Mutating a minibinder against a Collinsella YjcQ family protein

Target, a YjcQ family protein from Collinsella (possibly one domain of it): MKRDDMPAVAYRVLRYIDACQKQGVSPDEGQAREAAGVADGYLATVLKALSSDGLVSGISVADYIDGTVGITFREARLTLAGAEYLCENGAMAKARAVAGVGFEAGVSTLVAALARAGGII

Starting binder: MSRRERLREALRRARERVRRVRERARRKGMSRREVIVNSAIAVYLVFQEYIPDADPEELAELAEELFAQ

Predicted structure:
Amino acid sequence: MKRDDMPAVAYRVLRYIDACQKQGVSPDEGQAREAAGVADGYLATVLKALSSDGLVSGISVADYIDGTVGITFREARLTLAGAEYLCENGAMAKARAVAGVGFEAGVSTLVAALARAGGII
Amino acid sequence: MSRRERLREALRRARERVRRVRERARRKGMSRREVIVNSAIAVYLVFQEYIPDADPEELAELAEELFAQ
């Protein structure tokens, strides 16, 4: 069951951006949407809050007259404060998680496995 | 839902997520590494939802099954 309050959505977005940084790739706004798992309007609200609080940089949010939102990543990255926030919220998420491999280790395992799959991508 | 059924659904959903990463990759000209990393993140999120108790060995095996056809 996925929680959709602001701290939960912020955590999912921040960990996606962090994973990209650790793997040396640029985060993608479409994939950030999927990682967040919420409607664009709410995601835009969360991204504005993260940016305003200095937790991320390189993200632009535009509100259009027709009620839609535009989200653009231009070298999106965590600030040091964003990394600290993620660290605190990551510990709380781990305390609630079922046993198994955590996000960072799981992503690293899957990167290796998919790379071995030999260019299927 | 049994664990076997959750595995089957996880693989179905993971394949769909990889397809969407590949579609965006073609439109944006993403590098091979960008595709791999974004696919890995997408696949992890699916597996954690459906098989949260998978260990690293099982994750790797499931990832290999994504491309079995």

The structures and effects on binding described here were computed, so they are plausible estimates rather than measurements.

1. Tyr44→Ser/Asp53→Leu was expected to reduce affinity sharply. Tyr44, in the binder's second helix, had lain against target Gly102, Phe103, Gly106, Val107 and Leu110 and hydrogen-bonded to the backbone of Val101 and Phe103. Serine reached only Phe103 and the Val107 backbone. Binder loop residue 53 had little contact either way, so losing the ring was the likelier cause.

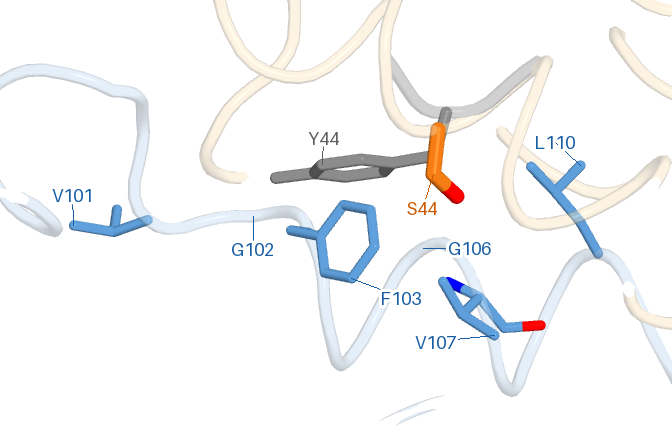
Tyr44→Ser near target Val101, Phe103 and Leu110, with the old side chain gray, the new one orange and target residues blue. Only one of the repeated predictions is pictured each time, with dashes for its possible hydrogen bonds; the text follows the consensus of the predictions, so the two can differ.

2. Val21→Ala/Phe67→Tyr lowered predicted affinity relative to the parent, still the starting binder. In the first helix, Val21 had grazed target Gln31, whereas alanine made no lasting contact. In the third, Tyr67 kept phenylalanine's contacts with target Leu114 and Ala117 but lost Ile120. This design could not separate the two effects.

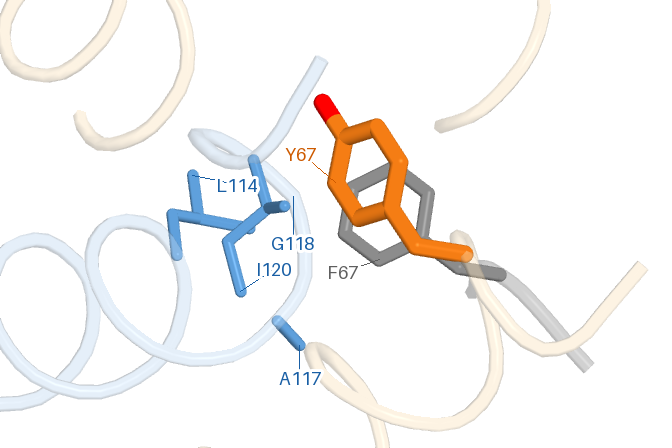
Phe67→Tyr beside target Leu114, Ala117 and Ile120.

3. Ala60→Leu was expected to leave affinity about the same. The longer third-helix side chain settled against target Ala113, which alanine had only brushed. However, binder Glu64 lost its salt bridge to target Arg116, perhaps offsetting the gain.

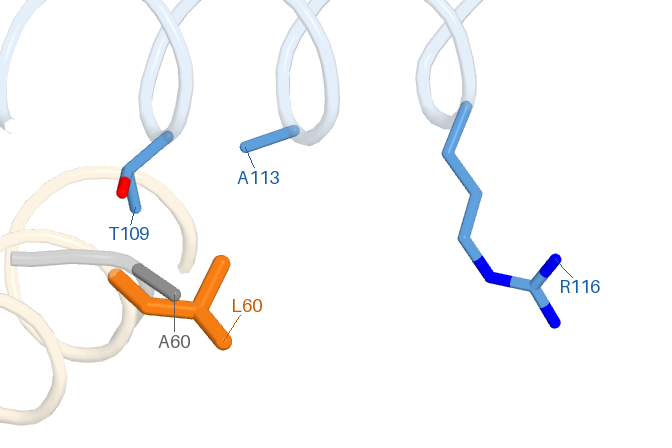
Ala60→Leu near target Thr109, Ala113 and Arg116.

4. Arg33→Lys/Pro56→Asp was expected to enhance affinity and became the parent. Lys33, in the second helix, kept arginine's contact with target Val25 and its hydrogen bond to the Gln23 backbone, but lost the bond to that side chain. In the third helix, Asp56 met target Thr109, where proline had met Val101. These contacts did not explain the gain, and neither mutation was tested alone.

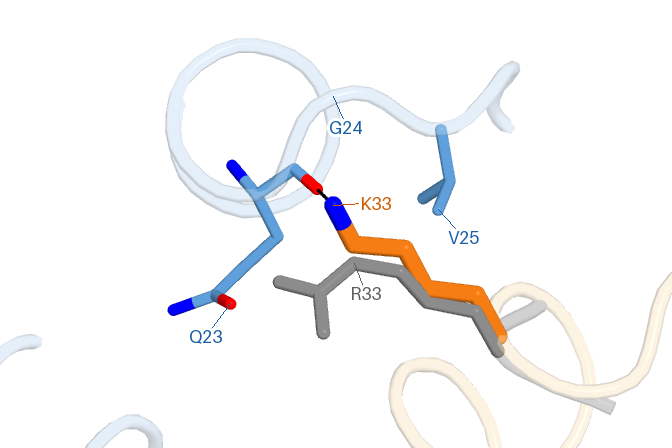
Arg33→Lys beside target Gln23, Gly24 and Val25.

5. Val43→Ile made no real difference to predicted affinity. This second-helix position kept its contact with target Leu110 and added Leu114. The hydrophobic patch apparently had room for an extra methyl group without rewarding it.

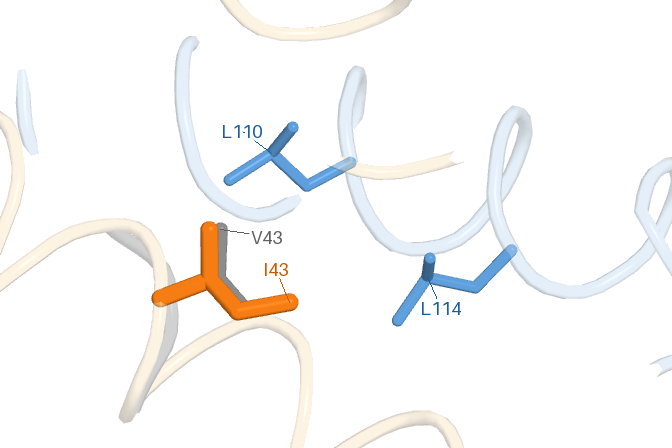
Val43→Ile next to target Leu110 and Leu114.

6. Lys28→Gln was expected to reduce affinity. From the first helix, lysine had formed salt bridges with target Asp28 and Glu29, while neutral glutamine only skimmed Asp28. This acidic patch seemed to need a positive partner.

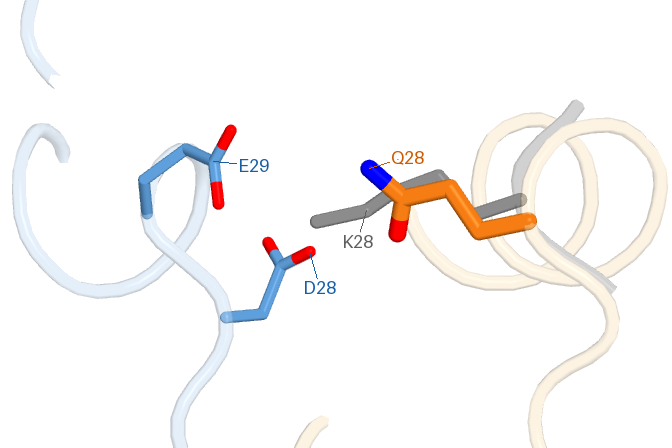
Lys28→Gln facing target Asp28 and Glu29.

7. With Lys33→Met/Tyr44→Thr, predicted affinity fell steeply. Methionine lacked lysine's hydrogen bond to the target Gln23 backbone and hardly reached Val25. Threonine still touched target Phe103, Gly106 and Val107, but gave up Gly102, Leu110 and the Phe103 backbone bond. As in design 1, a small side chain seemed a poor substitute for the ring, although Met33 may have shared the blame.

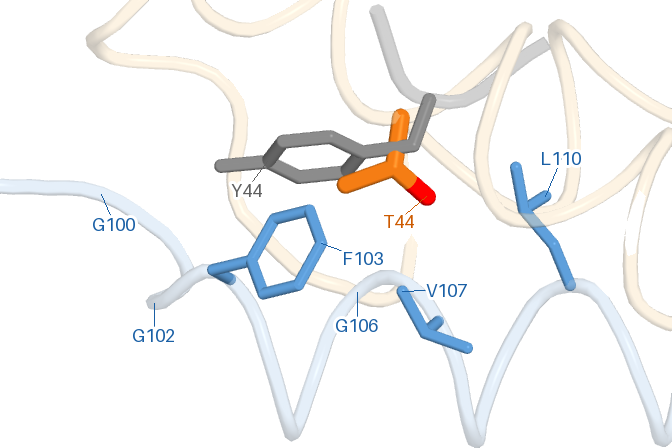
Tyr44→Thr near target Gly102, Phe103, Gly106, Val107 and Leu110.

8. Lys28→Arg left expected affinity essentially unchanged. Arginine kept the salt bridge to target Asp28, while binder Arg24 took over target Glu29 and released Glu34. Together with design 6, this suggested that charge mattered more at binder position 28 than exact shape.

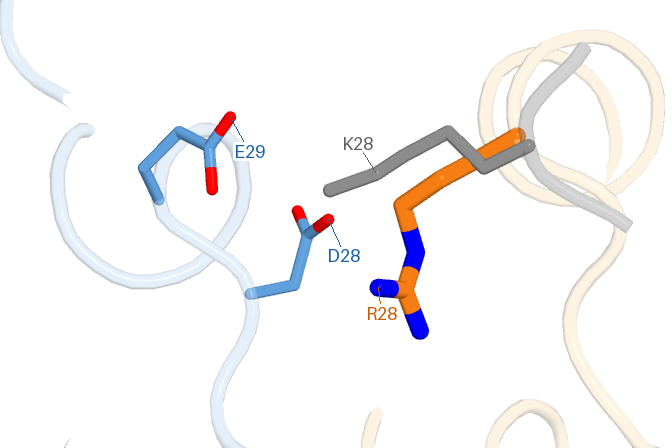
Lys28→Arg facing target Asp28 and Glu29.

9. Leu45→Asn/Phe67→Pro was expected to reduce affinity greatly. Second-helix Leu45 had rested against target Ala35, and Phe67 against Leu114, Ala117 and Gly118. The mutant could not be placed reliably, so its contacts were unknown. Both mutations removed large hydrophobic side chains, and proline may also have disturbed the end of the third helix.

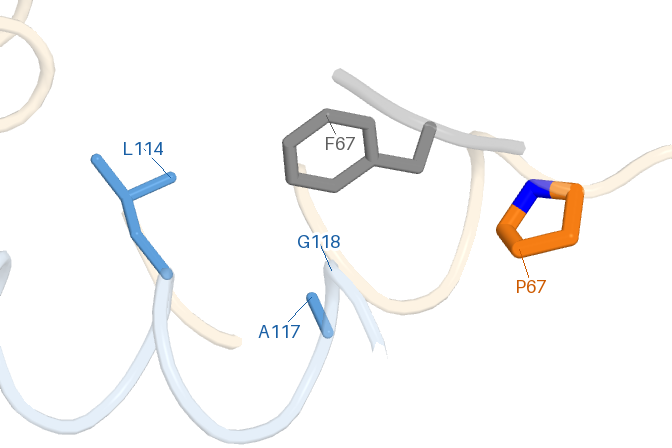
Phe67→Pro, overlaid on the parent's pose, near target Leu114, Ala117 and Gly118.

10. For Val37→Leu/Leu59→Phe, predicted affinity stayed level. Second-helix Leu37 kept target Gln23 and traded Val25 for Cys20. In the third helix, Phe59 lay against target Val101, Gly106, Thr109 and Leu110, a surface leucine had scarcely reached in this parent. Binder Tyr44 lost Leu110, however, so contact may partly have been redistributed.

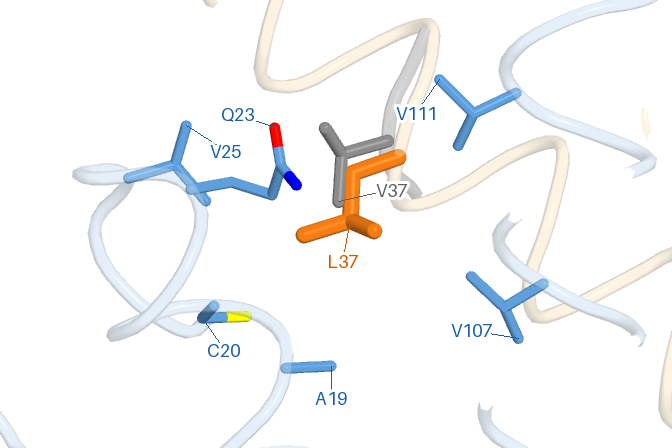
Val37→Leu near target Cys20, Gln23 and Val25.

11. Arg24→Gln/Leu59→Gln was not expected to shift affinity appreciably. First-helix Arg24 had formed salt bridges with target Asp28 and Glu34 and contacted Gly30 and Gln31. Glutamine offered just a hydrogen bond to Asp28, while Gln59 remained marginal near target Leu110. The charge at binder position 24 thus looked more dispensable than that at 28, perhaps because binder Arg17 and Arg20 could also pair with target Glu34.

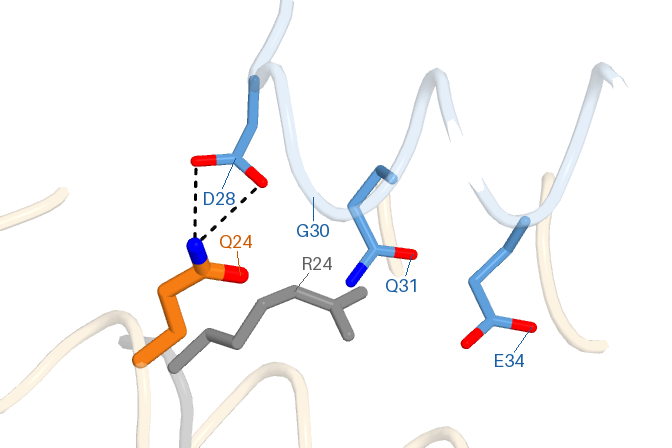
Arg24→Gln near target Asp28, Gly30, Gln31 and Glu34.

12. Phe67→Tyr, this time alone, had no notable effect on predicted affinity. The ring stayed against target Leu114 and Ala117 and exchanged Gly118 for Ile121, so the hydroxyl seemed tolerated. That pointed toward Val21→Ala as the problem in design 2, although the parents differed.

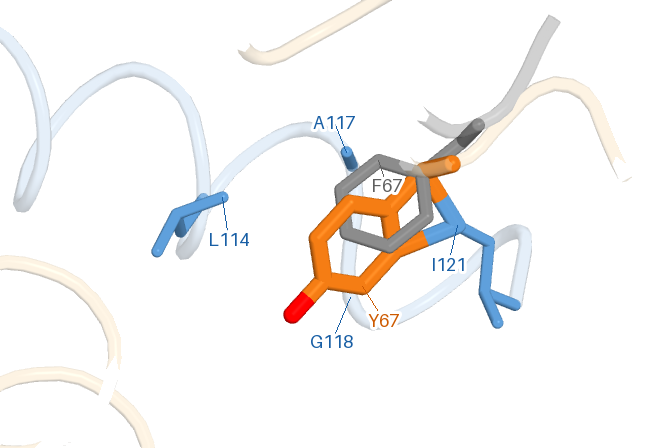
Phe67→Tyr beside target Leu114, Ala117, Gly118 and Ile121.

13. Ile41→Val was expected to enhance affinity, and this design became the parent. In the middle of the second helix, valine retained target Tyr16, Phe103 and Val107 and added Gln31. Binder Tyr44 regained its hydrogen bond to the target Val101 backbone while losing Leu110, and binder Gln48 reached target Val98. The smaller side chain may have let the helix seat more snugly.

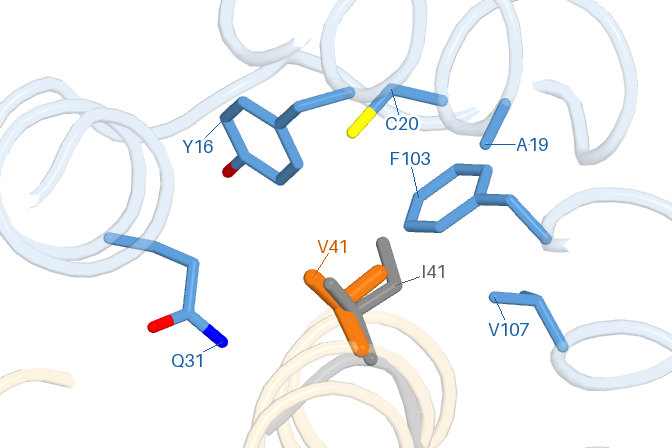
Ile41→Val among target Tyr16, Gln31, Phe103 and Val107.

14. Arg22→Met/Val43→Trp brought a large drop in expected affinity. First-helix Arg22 had hydrogen-bonded to the target Ile120 backbone, whereas methionine found no stable partner. Tryptophan made less contact with target Leu110 than valine had, and a backbone hydrogen bond between binder Pro52 and target Gly100 disappeared. The ring may have been too bulky where isoleucine had fitted, but either mutation could have been responsible.

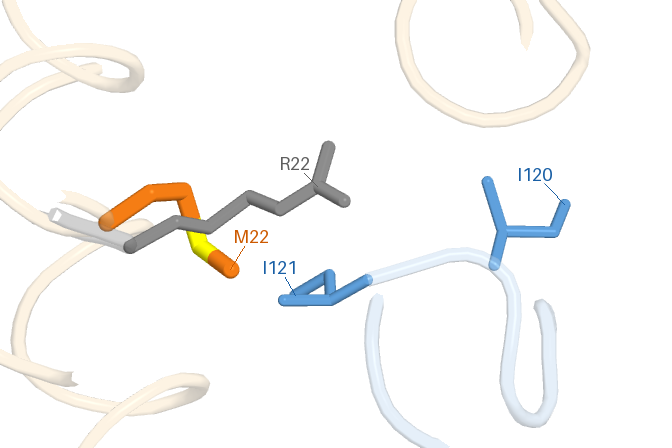
Arg22→Met near target Ile120 and Ile121.

15. Ala40→Tyr/Val41→Ser was expected to reduce affinity severely. Second-helix Ala40 had sat against target Leu110 and Val111, with Val41 against Tyr16, Gln31, Phe103 and Val107. No dependable binding position emerged for the mutant. Tyrosine plausibly crowded a tight spot, while serine put a polar group into a largely hydrophobic one.

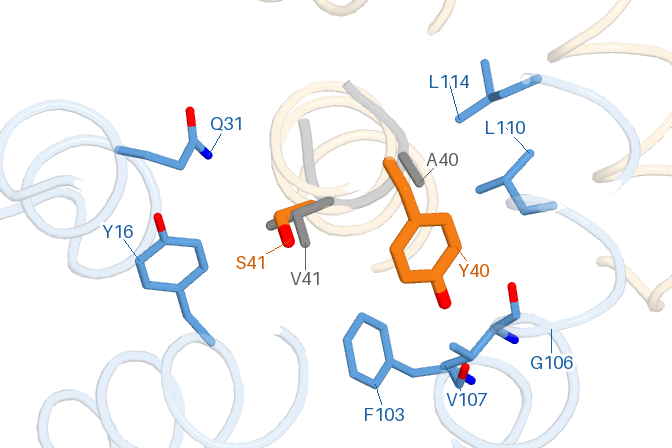
Ala40→Tyr/Val41→Ser near target Tyr16, Phe103, Val107 and Leu110.

16. Ala40→Arg/Ala54→Leu also lowered predicted affinity drastically. Again the complex was too uncertain to read new contacts from. Arginine would have brought bulk and charge against target Leu110 and Val111, echoing the possible crowding in design 15. However, binder loop residue Ala54 had shared a backbone hydrogen bond with target Val101, which leucine might have disrupted.

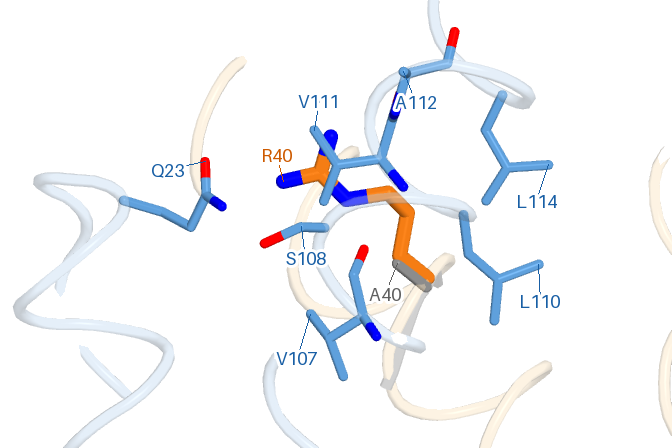
Ala40→Arg, overlaid on the parent's pose, near target Val107, Leu110 and Val111.

Design 13 was the best overall, carrying Arg33→Lys/Ile41→Val/Pro56→Asp. Its interface was modelled with confidence, and it was expected to enhance affinity greatly over the starting binder.

Final binder: MSRRERLREALRRARERVRRVRERARRKGMSRKEVIVNSAVAVYLVFQEYIPDADDEELAELAEELFAQ

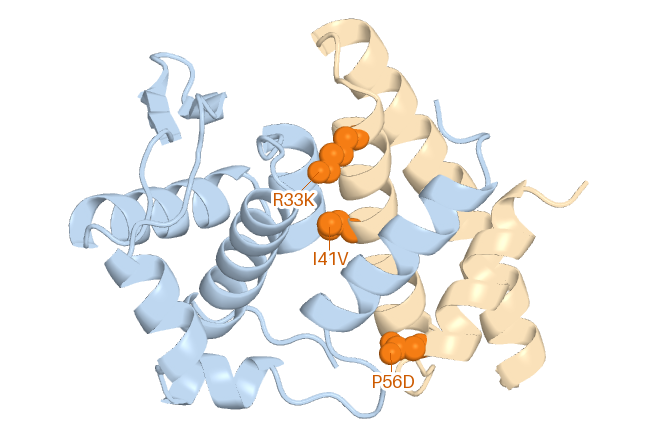
The final complex, with the target pale blue, the binder pale orange and side chains that differ from the start as orange spheres.

The predictions favored a binder whose second helix fitted closely against target Tyr16, Phe103, Val107, Leu110 and Val111. On the binder, that meant valine rather than isoleucine at 41, valine or isoleucine at 43, and probably alanine at 40 and tyrosine at 44, where the ring covered the target surface and hydrogen-bonded to its backbone. At the edges, they favored lysine or arginine at 28, facing target Asp28 and Glu29, and accepted phenylalanine or tyrosine at 67, against target Leu114 and Ala117. Lys33 and Asp56 were favored as a pair, while extra hydrophobic contact from 43, 59 or 60 brought no clear benefit.

The clearest thing to avoid was removing the charge at binder position 28. Bulk at 40, tryptophan at 43, small residues at 44, polar ones at 41 or 45, proline at 67 and loss of Arg22 all accompanied large predicted losses, though each was tested only alongside another mutation.